A tryptophan, set in a helix just ahead of a cysteine-bearing loop, is the most distinctive residue of the site examined here. The site belongs to a 4Fe-4S ferredoxin-type domain-containing protein from the Terrabacteria group, and the binder was a 113-residue nanobody. All structures and binding effects described below were predicted, not measured.

Target sequence: MSHNGLLINYGWCSGCHSCELACRNAHGIPLEQWGIKLTQVGPFKLSEEQTEWDYVPVPTSLCDLCADRVAEGRKPACVHNCLTQCIEYGPLDELMQSMAAKGKKVTVYLP

Starting nanobody: DVQLVESGGGLVQPGGSLRLSCAASESISSYYLMAWYRQGPGEQRELVAVIFNDGKTNYADSVKGRFTISRDNAKNMVYLLMSNLRPEDTAVYYCNRNHKGPWGQGTQVTVSS

Predicted structure:
Amino acid sequence: MSHNGLLINYGWCSGCHSCELACRNAHGIPLEQWGIKLTQVGPFKLSEEQTEWDYVPVPTSLCDLCADRVAEGRKPACVHNCLTQCIEYGPLDELMQSMAAKGKKVTVYLP
Amino acid sequence: DVQLVESGGGLVQPGGSLRLSCAASESISSYYLMAWYRQGPGEQRELVAVIFNDGKTNYADSVKGRFTISRDNAKNMVYLLMSNLRPEDTAVYYCNRNHKGPWGQGTQVTVSS
Repeated sequence: MSHNGLLINYGWCSGCHSCELACRNAHGIPLEQWGIKLTQVGPFKLSEEQTEWDYVPVPTSLCDLCADRVAEGRKPACVHNCLTQCIEYGPLDELMQSMAAKGKKVTVYLP
Repeated sequence: DVQLVESGGGLVQPGGSLRLSCAASESISSYYLMAWYRQGPGEQRELVAVIFNDGKTNYADSVKGRFTISRDNAKNMVYLLMSNLRPEDTAVYYCNRNHKGPWGQGTQVTVSS
């Protein structure tokens, strides 16, 4: 059975919140809720010379992988609107290959 | 660490144009992306424009259609052509490959009627 998901290459996320807004607009999500929520790790020091500071888009239970848009041959709203192109959509085997090529700070979300 | 020097800012009337330049102290051709950010008074720094290593570009909605990012790898330069400038574009502009720094001094753009 093939499963589709999202790859989130969060090491390249700029923290712009475009994914949250695009998802909310596409689904009519109220302001107090998120289909995908931008979270933040850090900032905190790892050493004198290194600071951990990442923005991480995290889908919620409201995420349906934009089923209606995908049925029309379009990309999920968060993928289409990501300014740094850090979110990808597709079947799990393709996402795993993409993940291996990116190498670090990448997660895969399966609804 | 790479050193980044932004230039080309100034005072301009609404509707005017400016071209910003970013000089990098090392080769930028292998970076995944280069970007322009801006920071207005009392605001957080925000991403404005992105150019990827394959030449594709992306823009924040507030500047789409008015700003053009480009680069010249031979000169280690990144540019931002700003057209049809508005007072809300007033900010210090910075280039970087990420949001973390280190940052240059930036270049001030002031749009006033």

Residues were numbered sequentially along each chain, not by an antibody scheme. In the starting model, the binder's CDR1 placed Y32 against that tryptophan, W12, and L33 against target T84. Framework L47 and the CDR2 residues F52 and N58 covered the target's C82–Q85 loop. From CDR3, H99 met target W53 and Y55, while K100 paired with target D54. Each variant carried mutations in the binder and was compared with the parent, the best design up to that point.

Owing to N58→M + H99→I, the complex was predicted to weaken greatly. In the parent, N58 hydrogen-bonded to the backbone of target C82 and L83, while H99 bonded to the backbone of target W53 and lay against W53 and Y55. The variant could not be placed reliably. Neither new side chain can donate a hydrogen bond, so two polar anchors were probably lost together.

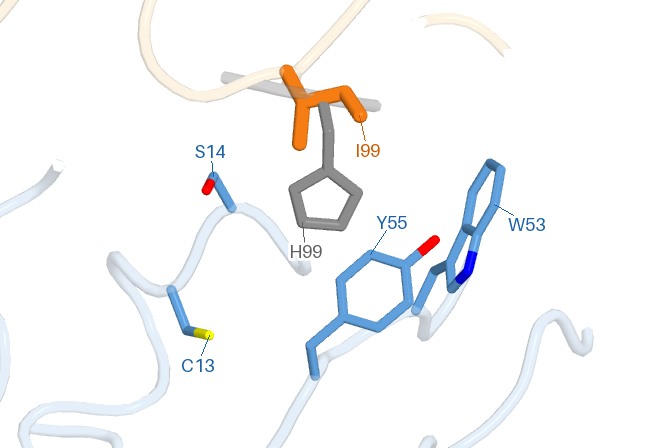
H99→I near target C13, S14, W53 and Y55, with the variant laid onto the parent's pose, the old side chain gray, the new one orange and target residues blue. Dashes in these pictures mark polar contacts in a single prediction; the text goes by what most predictions agree on, which may be fewer bonds.

Following N58→K + H99→Y, predicted binding to the target was reduced. Lysine and tyrosine can both donate hydrogen bonds, yet no dependable arrangement emerged. Both reach farther than the residues they replaced, which suggested that the bonds to the target's L83 and W53 backbone required the right length as well as polarity.

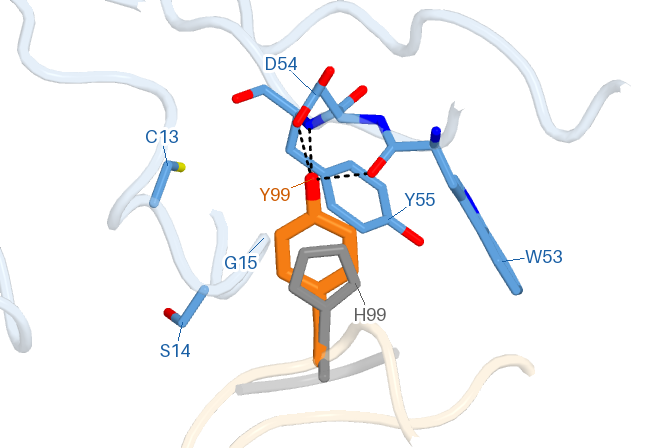
H99→Y near target C13, S14, G15, W53, D54 and Y55.

The variant Y32→N + Y59→N was rated a probably worse binder. Y32 had rested on target W12, whereas Y59, in CDR2, only grazed target L83. With both rings replaced by small amides, the binding mode became uncertain, and the cost could not be assigned to either position.

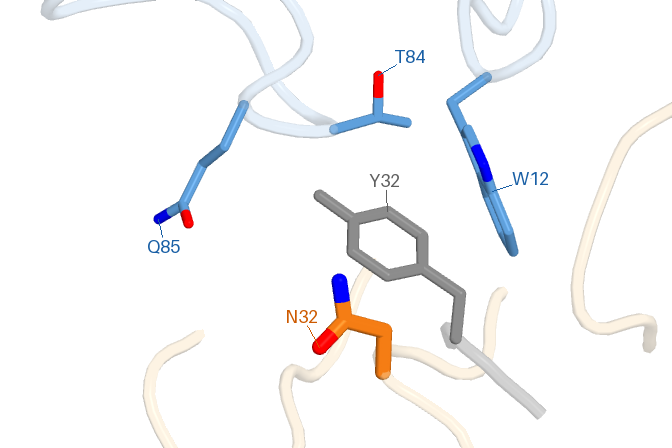
Y32→N near target W12, T84 and Q85.

Put simply, Y32→N + K100→R made the modelled binder stick to the target more tightly, and this variant became the parent. N32 still lay against target W12, so a ring was not essential there. R100 kept the salt bridge to target D54, remained near the like charge of target K105, and added hydrogen bonds to the backbone of target G11 and W53. Arginine's broad guanidinium group can serve a carboxylate and backbone carbonyls at once. This offered a plausible source of the gain, although K100→R was not tested alone.

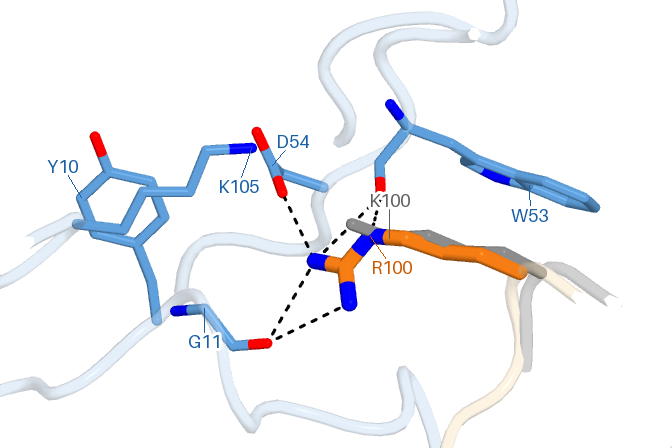
K100→R near target Y10, G11, W53, D54 and K105.

It seemed that V50→G + F52→K left predicted affinity far lower. In the parent, F52 covered target T84 and Q85, and V50 of CDR2 brushed target L83 and T84. No trustworthy complex was obtained. Removing one nonpolar side chain and exchanging the other for a flexible, charged one probably stripped away the surface on which this target loop rested.

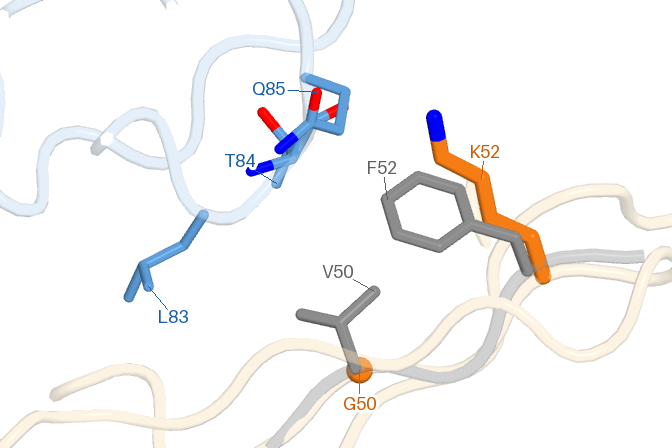
V50→G + F52→K near target L83, T84 and Q85, with the variant laid onto the parent's pose.

With N98→H + H99→V, the computed complex weakened sharply. N98, in CDR3, had made no persistent contact with the target, and the variant found no settled position. Valine could supply neither the ring nor the hydrogen bond that H99 offered target W53, and a histidine one place earlier apparently did not compensate.

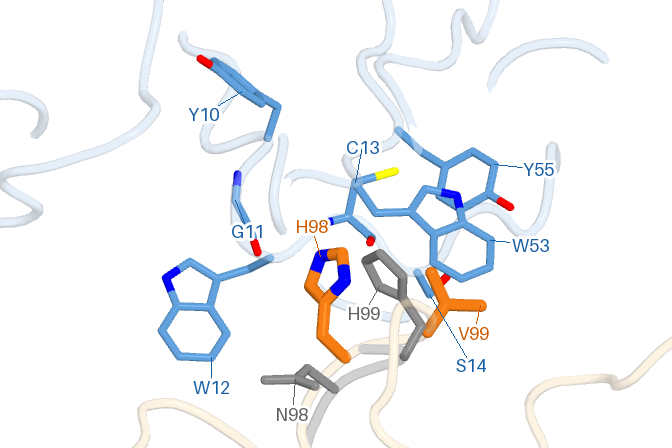
N98→H + H99→V near target Y10, G11, W12, C13, S14, W53 and Y55.

After V50→Y + F52→L, predicted binding was reduced. The nanobody adopted a different pose, in which Y50 lay against target W12, S14 and T84 and hydrogen-bonded to the C13 backbone. L52, however, merely skimmed target S14, leaving the former contacts with T84 and Q85 behind. New contacts at one position thus did not ensure a better interface, perhaps because the bulky tyrosine could be housed only by reseating the binder.

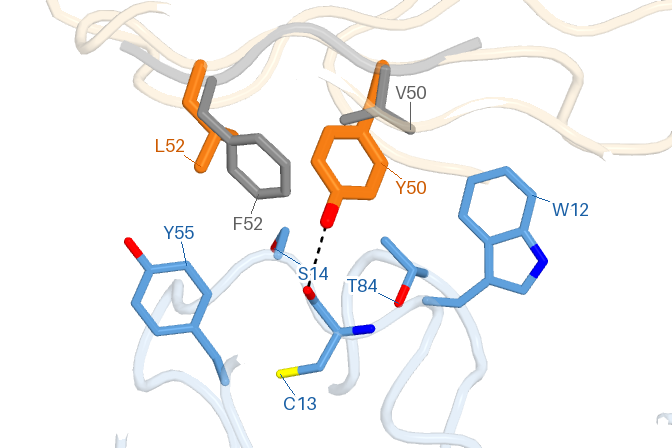
V50→Y + F52→L near target W12, C13, S14, Y55 and T84, with the parent laid onto the new pose.

The combination V50→L + H99→L was judged likely to bind much worse. Its placement was unresolved. Leucine enlarged the side chain beside target L83 and T84, while at position 99 it offered nonpolar bulk without a donor for the target's W53 backbone. The result resembled those of the earlier aliphatic replacements of H99, though crowding at position 50 may also have contributed.

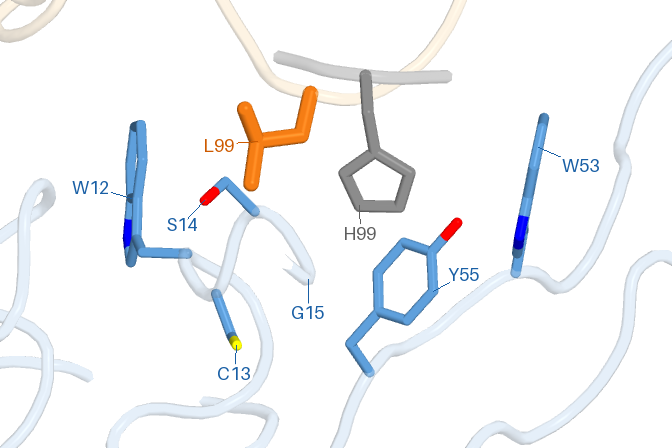
H99→L near target W12, C13, S14, G15, W53 and Y55, with the variant laid onto the parent's pose.

In simple terms, L33→N + H99→N was expected to make the binder hold the target far less tightly. No credible binding mode was found. Asparagine can mimic some of histidine's hydrogen bonding, but it lacks a ring to set against target W53 and Y55. The accompanying mutation also made polar the side chain that had rested on target T84, so both sides of the site may have suffered.

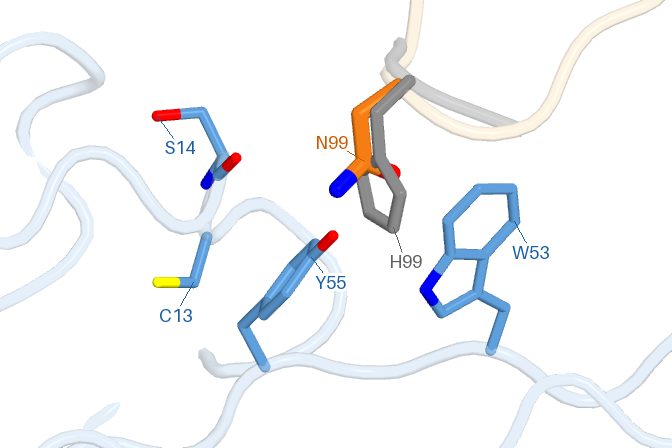
H99→N near target C13, S14, W53 and Y55, with the variant laid onto the parent's pose.

It appeared that L33→V + F52→S left computed affinity much lower. Both original side chains had pressed against target T84, with F52 extending to Q85, and the variant had no well-defined orientation. Shortening both at once probably left too little surface to support this part of the loop.

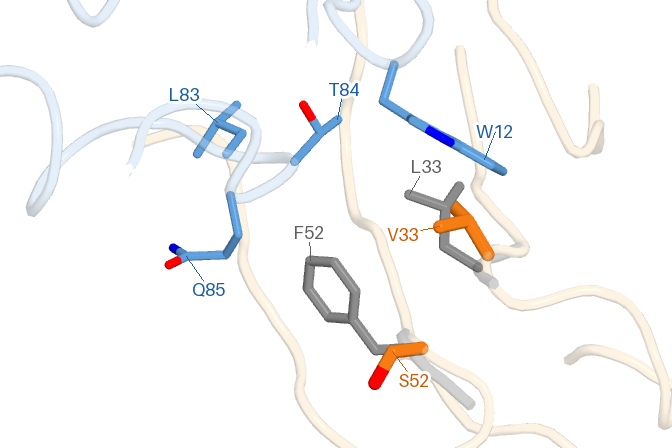
L33→V + F52→S near target W12, L83, T84 and Q85, with the variant laid onto the parent's pose.

Owing to Y31→F + N32→R, the complex was predicted to strengthen greatly, and the variant was carried forward as the parent. R32 retained the contact with target W12 and gained hydrogen bonds to the backbone of target T84 and Q85. Its length presumably let it lie along the tryptophan while its tip reached the loop. Position 31, in CDR1, had no lasting target contact before or after, which pointed to R32 without excluding an indirect effect of F31. The gain came despite the loss of a contact that binder L47 had made with target S14.

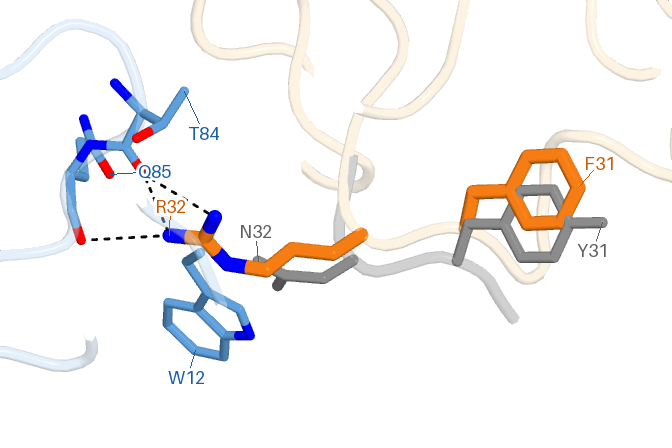
Y31→F + N32→R near target W12, T84 and Q85.

Following L33→Q + R100→K, modelled binding was reduced. Q33 made only glancing contact with target W12 and T84, where leucine had sat firmly on T84. K100 preserved the salt bridge to target D54 but lost the bonds to the G11 and W53 backbone. This was consistent with arginine contributing more than its charge, although the looser fit at position 33 could also account for the decline.

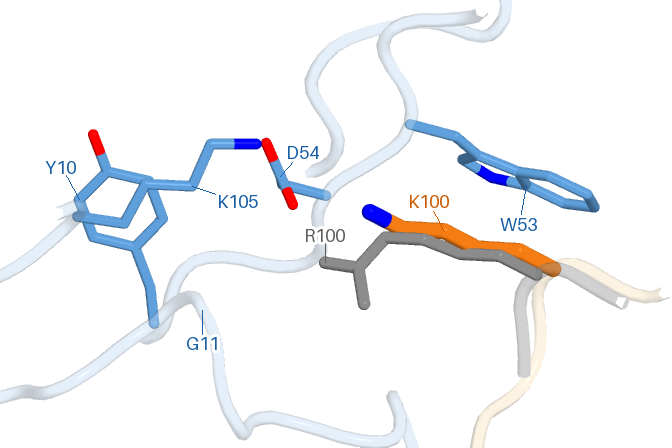
R100→K near target Y10, G11, W53, D54 and K105.

F52→Y + R100→K was assessed as a probably much worse binder. Its geometry could not be established. Because the preceding variant had kept a defined pose with K100, suspicion fell on the added hydroxyl, which may have fitted poorly against target T84 and Q85. The different partner mutations made this inference tentative.

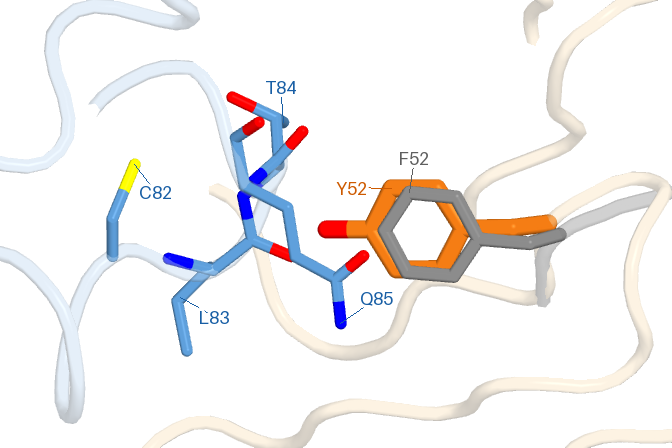
F52→Y near target C82, L83, T84 and Q85, with the variant laid onto the parent's pose.

Stated simply, K56→N + R100→H loosened the binder's predicted grip considerably. In CDR2, N56 gave up the marginal contact of lysine with target Q85. H100 still bonded to the target's W53 backbone, but the G11 bond and the D54 salt bridge were gone, as might be expected of a shorter, largely neutral side chain. The pose also shifted, and binder H99 no longer lay against W53, suggesting that position 100 helped to seat its neighbor.

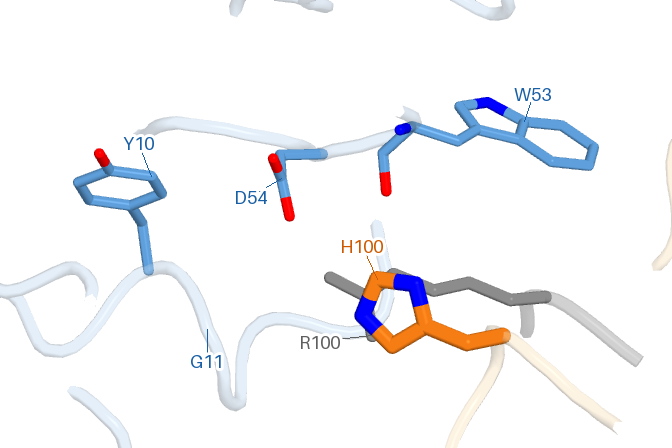
R100→H near target Y10, G11, W53 and D54.

R32→K + R100→G seemed to leave expected affinity far lower. The model offered no convincing placement. Glycine removed the side chain that had engaged target G11, W53 and D54. Lysine kept the charge at position 32, but its compact amine was probably less suited than a guanidinium group to spanning the target's T84 and Q85 backbone.

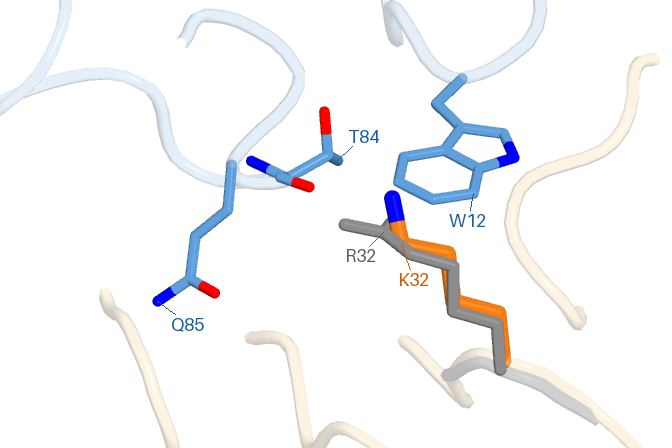
R32→K near target W12, T84 and Q85, with the variant laid onto the parent's pose.

As a result of L33→R + F52→G, the predicted complex weakened severely. The variant's position on the target was indeterminate. Glycine removed the ring covering target T84 and Q85, while arginine brought a long, charged side chain to the spot where leucine had met T84. Both changes probably disrupted the nonpolar seat for this loop.

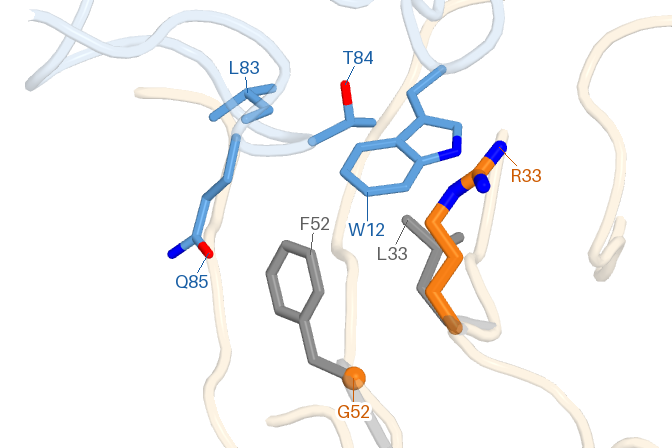
L33→R + F52→G near target W12, L83, T84 and Q85, with the variant laid onto the parent's pose.

The best design overall differed from the start by Y31→F + Y32→R + K100→R. It was predicted to bind far better than the starting nanobody, and its interface was modelled with moderate confidence.

Best design: DVQLVESGGGLVQPGGSLRLSCAASESISSFRLMAWYRQGPGEQRELVAVIFNDGKTNYADSVKGRFTISRDNAKNMVYLLMSNLRPEDTAVYYCNRNHRGPWGQGTQVTVSS

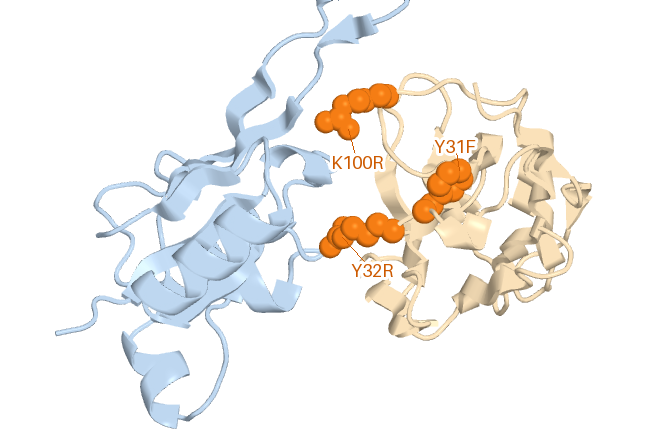
The whole final complex, with the target pale blue, the binder pale orange and the side chains that differ from the start as orange spheres.

Taken together, the predictions favored a binder that hydrogen-bonded to the target's backbone on both sides of the site. Arginine was preferred at binder position 32, where it lay on target W12 and reached T84 and Q85, and at position 100, where it joined target G11, W53 and D54 despite the nearby K105. Histidine at 99 supplied both a donor and a compact ring for target W53 and Y55. The target's L83–Q85 stretch was best served by the binder's nonpolar L33, L47, V50 and F52, with N58 bonding to the L83 backbone.

Because mutations came in pairs, these preferences remained inferences. Within that limit, the predictions argued against replacing H99, shortening either arginine, resizing V50, or introducing smaller or more polar residues at 33 and 52. Even the seemingly conservative exchanges of arginine for lysine and of F52 for tyrosine appeared only in variants predicted to bind less well.